The target is a NifU family protein from a Deltaproteobacteria bacterium.

Target sequence: MEAVQEILDDMVRPALQGDGGDITLLRIEGPDVYVRLVGACSTCPSSIMTMKMGVEALLREEFPQMRELIQVD

Starting nanobody, numbered sequentially along the chain: QVQLVESGGGLVQAGGSLRLSCAASGFTISLFTAYWYRQAPGKEREWVAAISGIRGHTRYADSVKGRFTISRDNAKNTVYLQMNSLKPEDTAVYYCNVRYMESATLILRYWGQGTQVTVSA

Backbone model:
């Protein structure tokens, strides 16, 4: 939990906020990480998917045991 | 010219100490999360320690907790690994690595060339 929050706060959020988006860690359940992603265009689902894919790739490098990054509305 | 250069490795007896340095040039190391990895002959590279760029929080592999300390000197643009109570199983080439997420689609990663640490019984 704390290691995931640290990576999100230190590495991910500054990058997303620079593009007008953000990410919030909601919870971790076993190997799954639940987040809320906000994009620069709230009506652009492809923007959210692009952000999810980039964040998931980074988290898999940091935590190889992670199974899935799950975006929650 | 981006560069990471490790130094401080060497031969030391078990129970001894070494301090590794990772000097950065061409970029500001404090913006990046910095990592130490190590790779012993015939083994996969393993993560050792990390220090976050913004908050400076540290994390350690279980095998080195209490013995190794990662730190950073922003004025010298350098990351350190203080290794105490060294054991023969700590023998490896130690690598410095940094990562910075510039955008959702761009992660910058730099690696040093490594420095050898050998711990004799």
């Amino acid at each position: 939990m704390e290691a995931v929050q640290e990576i999100l706060d230190d590495m991910v959020r500054p990058a997303l906020q620079g593009d007008g988006g953000d990410i919030t860690l909601l919870r971790i359940e076993g190997p799954d990480v639940y987040v809320r992603l906000v994009g620069a265009c709230s009506t652009c689902p492809s923007s959210i998917m692009t952000m999810k894919m980039g964040v998931e790739a980074l988290l898999r490098e940091e935590f190889p045991q992670m199974r899935e990054l799950i975006q929650v509305d | 010219q981006v560069q990471l250069v490790e130094s401080g490795g060497g031969l030391v007896q078990a129970g001894g100490s070494l301090r590794l340095s990772c000097a950065a040039s061409g970029f500001t190391i404090s913006l990046f999360t910095a990592y130490w990895y190590r790779q012993a002959p015939g083994k996969e590279r393993e993560w050792v320690a990390a220090i976050s760029g913004i908050r400076g929080h540290t994390r350690y592999a279980d095998s080195v907790k209490g013995r190794f300390t990662i730190s950073r000197d922003n004025a010298k643009n350098t990351v350190y690994l203080q290794m105490n109570s060294l054991k023969p199983e700590d023998t490896a080439v130690y690598y410095c690595n940094v990562r910075y997420m510039e955008s959702a689609t761009l992660i910058l990663r730099y690696w040093g060339q490594g420095t050898q640490v050998t711990v004799s019984a």

Every structure and every shift in binding described here comes from computation, not from experiment.

## Trial 1

The changes are I54R+H57Y+R99K. In the binder's CDR2, I54 rests against target D10 and H57 against target E6, while R99 in CDR3 forms a salt bridge with target E62. The combination is predicted to strengthen binding and becomes the running best. R54 now lies against target P14, Y57 has no lasting contact, and K99 pairs with both target E61 and E62. Engaging both carboxylates may help, although no change is tested alone.

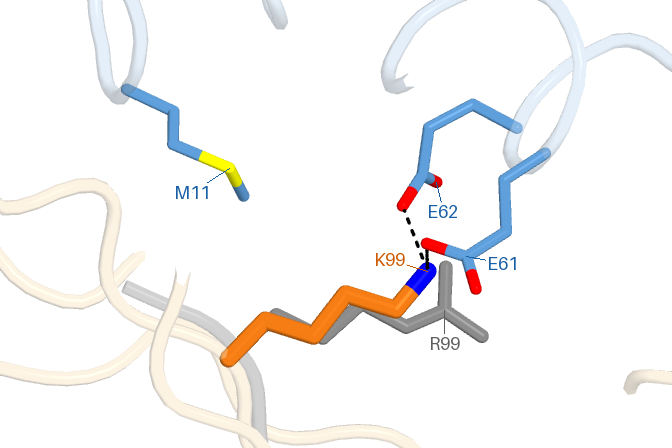
R99K beside target M11, E61 and E62, with the old side chain gray, the new one orange and target residues blue. Each close-up shows one of several predicted models, with close polar atoms joined by dashes; the text counts only contacts that most of the models share.

## Trial 2

S52D+R55K+E102D+T105E alters CDR2 and CDR3. Binder S52 hydrogen-bonds to target D10, and R55 forms a salt bridge with target D9 and a backbone hydrogen bond to D10. E102 and T105 only graze target A15 and T50. Predicted affinity is far lower, and the binder cannot be placed reliably. The added carboxylates may be repelled by this acidic target, particularly binder D52 beside target D10.

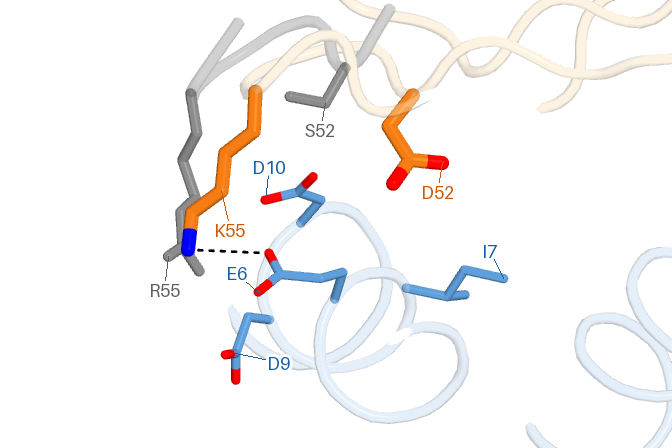
R55K and S52D with target E6, I7, D9 and D10.

## Trial 3

S52K alone replaces the CDR2 serine that sits against target D10 and hydrogen-bonds to it. The change is predicted to be severely damaging, and no dependable complex emerges. Although lysine complements aspartate in charge, its long side chain probably lacks room where serine fits.

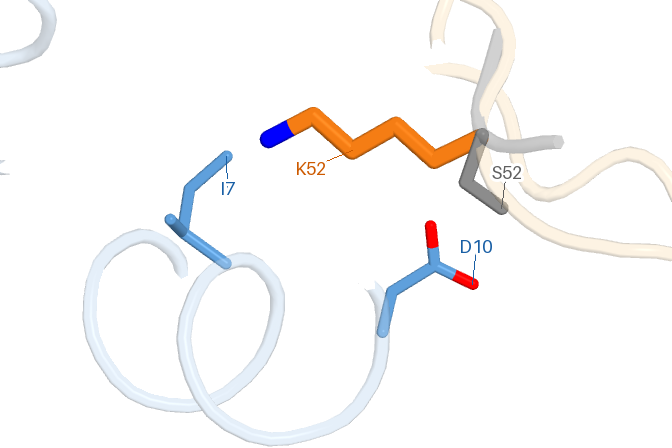
S52K laid onto the earlier design's pose, with target I7 and D10.

## Trial 4

Y35D+R59P+K99R+R109P replaces binder residues that all face target glutamates. Y35 in CDR1 hydrogen-bonds to E62, R59 in CDR2 pairs with E6, K99 in CDR3 with E61 and E62, and R109, also in CDR3, with E61. The variant is far inferior by the score, with an uncertain binding mode. Removing positive charges and adding an acid near target E62 are plausible causes, and the prolines may also distort the backbone.

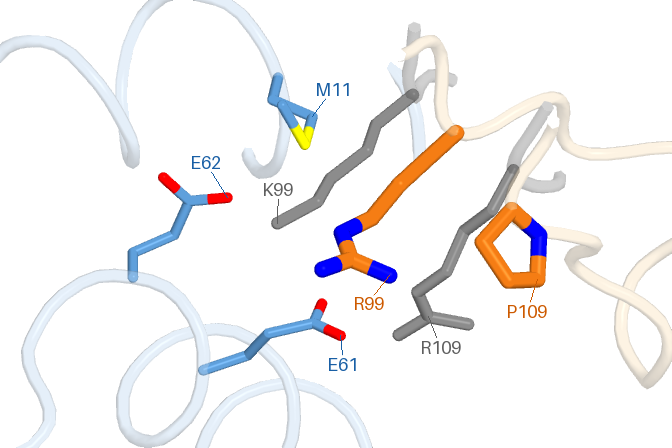
K99R and R109P with target M11, E61 and E62.

## Trial 5

The changes are S52N+R54Y+M101F+R109N. Binder S52 bonds to target D10, R54 touches target P14, and R109 pairs with target E61. M101 in CDR3 lies on a hydrophobic patch of target M11, V12 and A15. The set is predicted to weaken binding greatly and yields no trustworthy structure. The loss of two arginines could be responsible, as could a rigid ring in place of the flexible methionine.

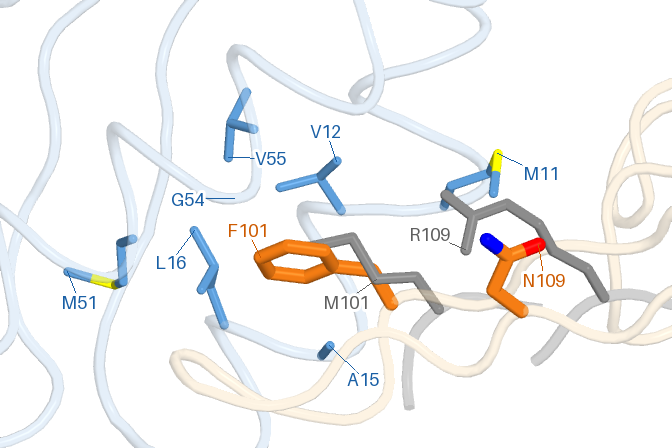
M101F and R109N, with target residues including M11, V12, A15 and V55.

## Trial 6

E102W+S103Y puts large aromatics at the CDR3 tip, where binder E102 brushes target A15 and S103 brushes target A15 and D19. Predicted affinity is much lower, and the binder finds no settled position. The slight original contacts do not explain this, though the rings may crowd the target or reshape the loop.

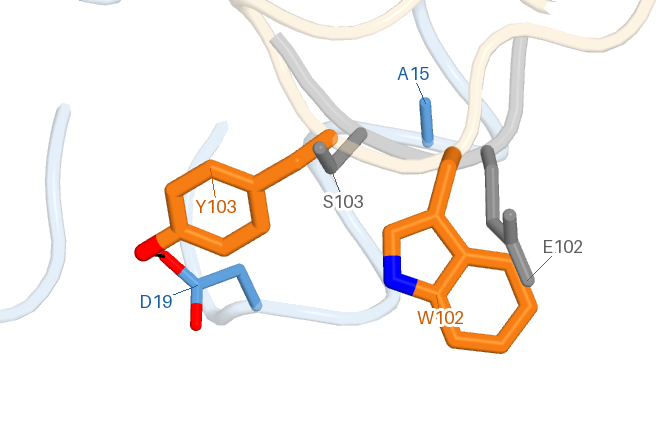
S103Y and E102W with target A15 and D19.

## Trial 7

In G53D+R55N+S103Y, the replaced G53 of CDR2 lies at the edge of target D10, R55 engages target D9 and D10, and S103 skims target A15 and D19. The changes are predicted to diminish binding sharply, leaving the complex poorly defined. CDR2 becomes more negative beside two target aspartates, which is probably unfavorable. S103Y, shared with the previous trial, may also contribute.

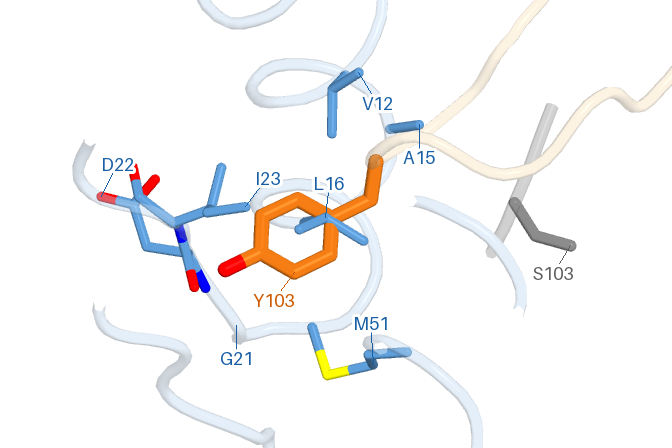
S103Y laid onto the earlier design's pose, with target residues including V12, A15, L16 and M51.

## Trial 8

S52L+R54N+R55K+A104P changes the CDR2 residues that meet target D9, D10 and P14, along with the CDR3 alanine resting on target M51. The variant is inferior by the score. L52 touches target E6 and D10 without a hydrogen bond, N54 makes a backbone hydrogen bond to D10, and K55 only grazes D10. P104 reaches target L16 as well as M51, and binder M101 trades target M11 for L58. The lost serine hydrogen bond and D9 salt bridge may outweigh these gains.

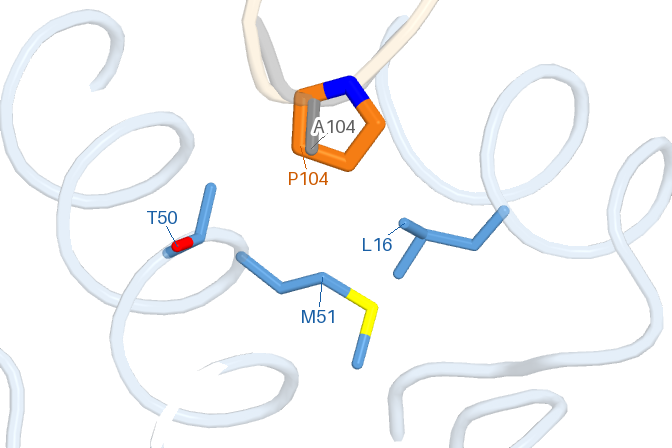
A104P with target L16, T50 and M51.

## Trial 9

R109Y alone replaces the CDR3 arginine that forms a salt bridge with target E61. The change is predicted to weaken binding. Y109 still lies against E61 and hydrogen-bonds to it, so contact survives while the charge pairing is lost. This suggests that the positive charge itself matters here.

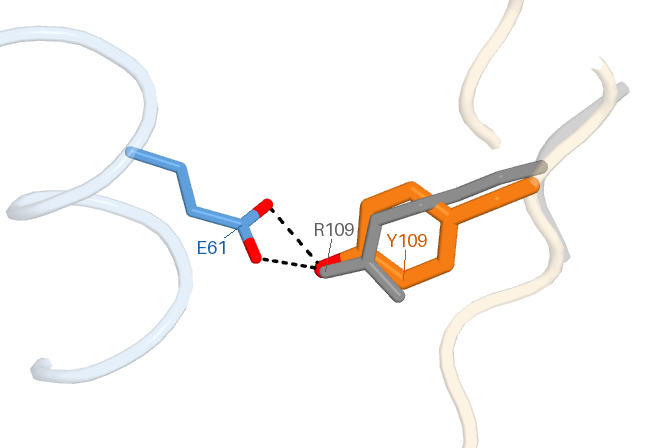
R109Y with target E61.

## Trial 10

The changes are T33N+K99Y+S103K+I107Y. T33 in CDR1 hydrogen-bonds to target D10 and touches M11. In CDR3, K99 pairs with target E61 and E62, S103 lightly meets target A15 and D19, and I107 leans on target L58. Together they are predicted to be highly damaging, and no reliable arrangement is found. Losing the lysine's salt bridges is one likely cost, and the bulkier Y107 may fit poorly.

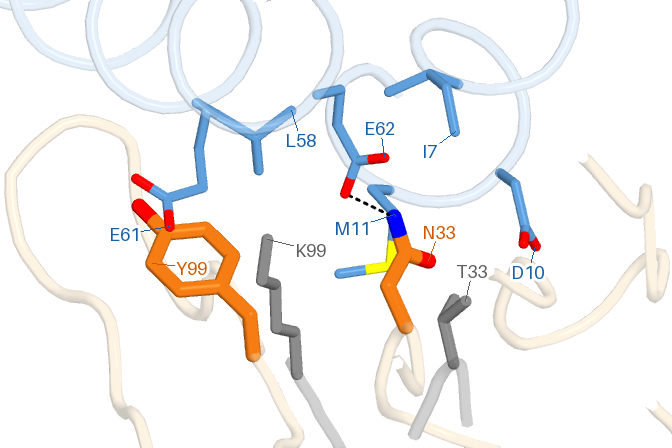
K99Y and T33N with target I7, D10, M11, L58, E61 and E62.

## Trial 11

G53L+M101L+S103F replaces binder M101, which covers target M11, V12 and A15, and two small residues with marginal contacts: G53 near target D10 and S103 near target A15 and D19. Predicted affinity is far lower, with no convincing placement of the binder. Branched leucine may fit the patch less well than methionine, or the added bulk at 53 and 103 may obstruct the approach.

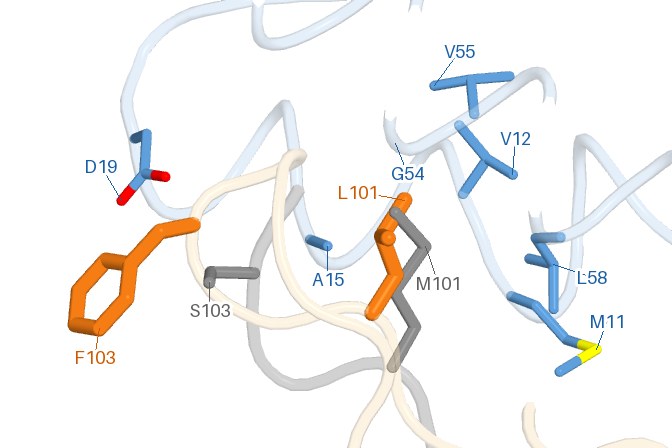
M101L and S103F, with target residues including M11, V12, A15 and D19.

## Trial 12

R54K+R55E+R109E replaces three binder arginines. R54 touches target P14, while R55 and R109 form salt bridges with target D9 and E61. The set is predicted to diminish binding heavily, and its docking is unresolved. The two charge reversals put acids opposite acids, making repulsion the likeliest explanation.

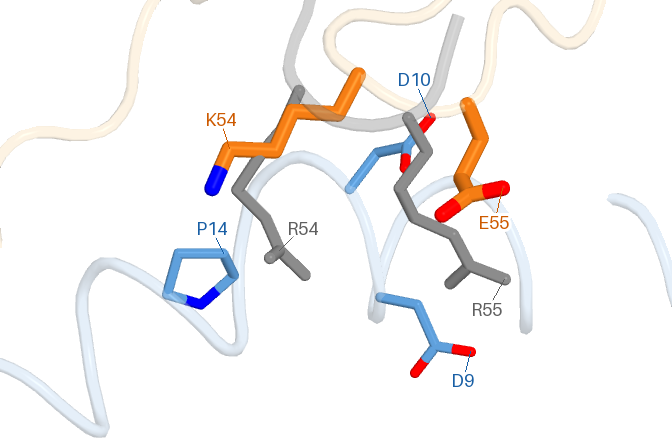
R55E and R54K with target D9, D10 and P14.

## Trial 13

A104Y+T105Y enlarges two CDR3 residues: A104, which touches target M51, and T105, which skims target T50. The pair is predicted to be tolerated, with essentially no change, and is not carried forward. Y104 spreads across target L16, T50 and M51, while Y105 makes no persistent contact. There appears to be room for rings here, but the wider contact brings no net benefit.

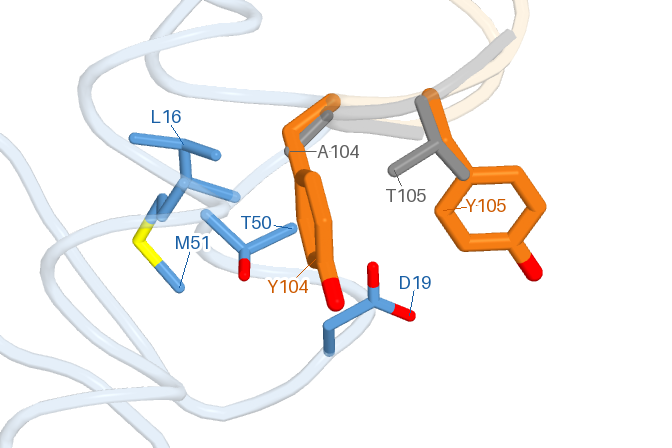
A104Y and T105Y with target L16, D19, T50 and M51.

## Trial 14

S52T adds a methyl group to the CDR2 serine that hydrogen-bonds to target D10. It is predicted to boost binding and joins the running best. T52 keeps both the bond and the close contact with D10. Binder Y57 gains contact with target A3, while T33 loses its bond to D10 and M101 its contact with target M11. Threonine may fill the space better while keeping the hydroxyl, without the bulk of lysine.

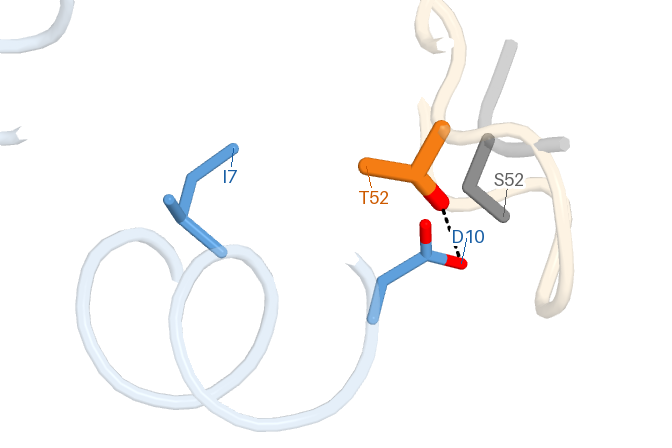
S52T with target I7 and D10.

## Trial 15

The changes are Y57E+R109Y. Binder Y57 now covers target E2, A3 and E6, and R109 pairs with target E61. This variant is far inferior by the score. E57 touches only E6, and Y109 again replaces the salt bridge with a hydrogen bond. Binder T52 loses target D10, R54 moves from target P14 to D9, and M101 regains target M11. R109Y is already unfavorable alone, and an acid beside target E6 probably adds to the cost.

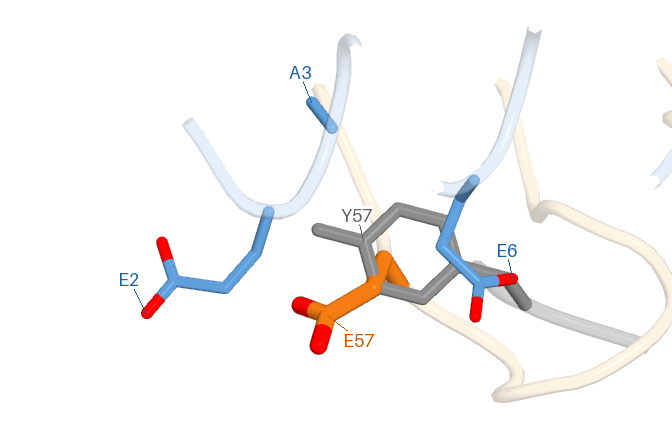
Y57E with target E2, A3 and E6.

## Trial 16

T52S+R55G+Y57R reworks CDR2. T52 bonds to target D10, R55 pairs with target E6 and contacts D9 and D10, and Y57 lies over target E2, A3 and E6. Predicted affinity is lower. S52 touches D10 without a hydrogen bond, and G55 has no stable contact. R57 forms a salt bridge with E6, and binder M101 recovers target M11, but these gains apparently cannot offset the contacts lost across the loop.

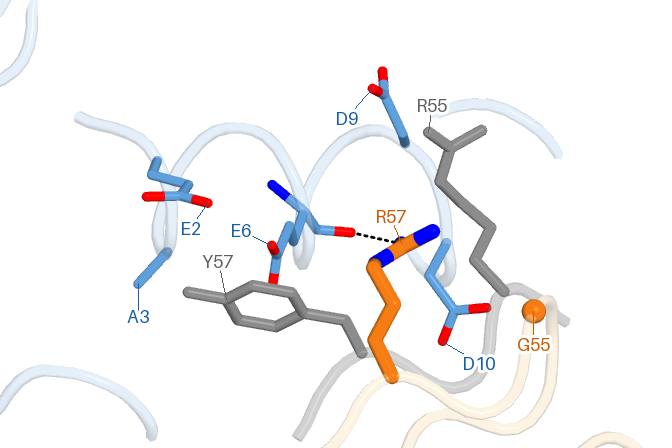
Y57R and R55G with target E2, A3, E6, D9 and D10.

## Trial 17

Y35N+R54K+I107M+R109N spans all three CDRs. Binder Y35 hydrogen-bonds to target E62, R54 contacts target D10 and P14, I107 meets target L58, and R109 pairs with target E61. The combination is predicted to weaken binding severely and gives no credible pose. Removing the charge at 109 probably contributes, and the short N35 may not reach E62.

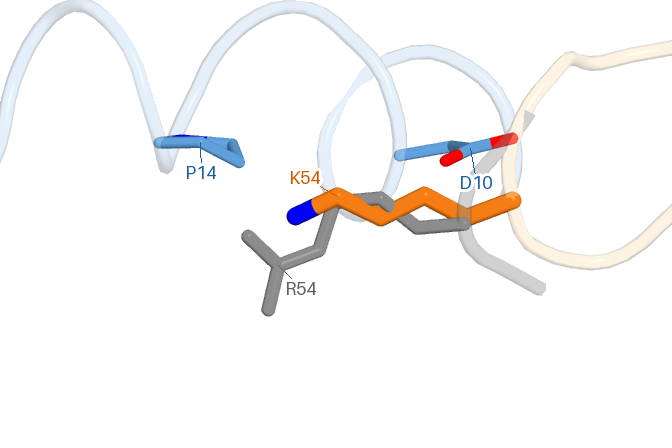
R54K with target D10 and P14.

## Trial 18

The changes are A34S+Y35H+G53S+R55K. In CDR1, A34 has no lasting target contact and Y35 hydrogen-bonds to target E62. In CDR2, G53 and R55 make backbone hydrogen bonds to target D10, and R55 also pairs with E6. The set is predicted to be advantageous and becomes the running best.

H35 keeps the bond to E62, and S34 stays clear of the target. S53 and K55 now make backbone hydrogen bonds to target E6, while binder T52 leaves D10. Binder T33 moves from target M11 to I7 and E62, hydrogen-bonding to the latter. The binder appears to settle into a shifted position, a benefit that cannot be assigned to any one change.

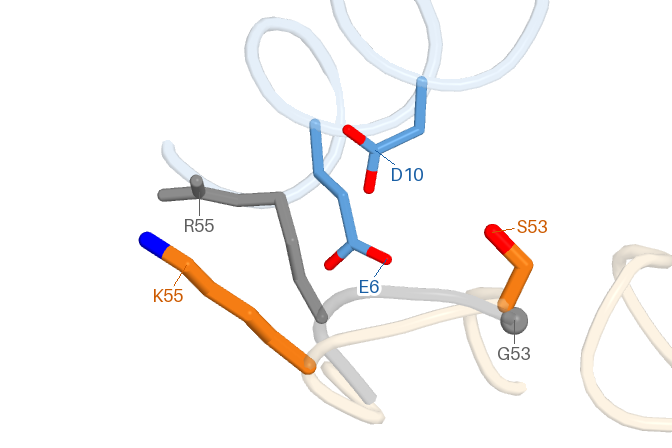
R55K and G53S with target E6 and D10, the old binder laid onto the new pose.

## Trial 19

I29F+K55R replaces a CDR1 isoleucine with no steady hold on the target and the CDR2 lysine that touches target E6 and bonds to it through the backbone. The pair is superior by the score and is kept. F29 also stays off the target, and R55 makes the same contacts as the lysine. Binder Y100 gains contact with target M11, while R54 no longer lies as closely against target D10. These contacts do not clearly explain the gain, which may be indirect.

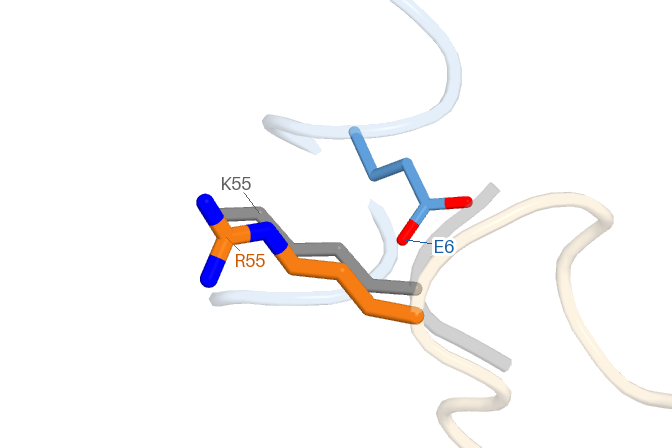
K55R with target E6.

## What the predictions favor

The best design overall carries I29F+A34S+Y35H+S52T+G53S+I54R+H57Y+R99K. Its predicted binding is far stronger than that of the starting nanobody, and its interface is modelled with confidence.

Final sequence: QVQLVESGGGLVQAGGSLRLSCAASGFTFSLFTSHWYRQAPGKEREWVAAITSRRGYTRYADSVKGRFTISRDNAKNTVYLQMNSLKPEDTAVYYCNVKYMESATLILRYWGQGTQVTVSA

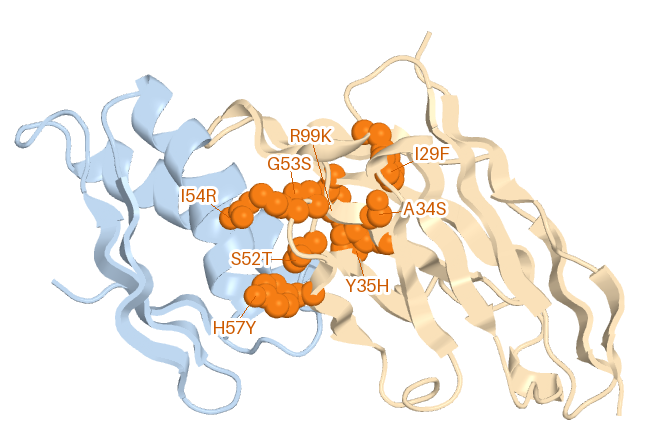
The whole final complex, with the target pale blue, the binder pale orange and side chains that differ from the start as orange spheres.

The predictions favor a binder that meets this target's acidic helices with positive charges and hydrogen-bond donors. Binder K99 and R109 pair with target E61, R59 with E62, and R54 with D10, while T33 and H35 hydrogen-bond to E62. The charge at 109 has the most direct support. At the edge, framework W47 and D62 meet target P64 and Q65.

In CDR2, position 52 favors a small hydroxyl side chain, with threonine preferred to serine. Binder T52 and the backbone of residues 53 to 55 hydrogen-bond to target E6, and Y57 covers target E2, A3 and E6.

CDR3 supplies most of the hydrophobic contact. Flexible M101 lies among target M11, V12, A15, G54, V55 and L58, supported by binder Y100 on M11, A104 on M51, and I107 on A57 and L58. The case for keeping M101 and I107 rests on these contacts and on combined changes only.

The predictions disfavor a long side chain at 52 and loss of the charge at 109. Less directly, they argue against acids facing the target's carboxylates and against large residues at 103. Aromatics at 104 and 105 are tolerated but offer no predicted gain.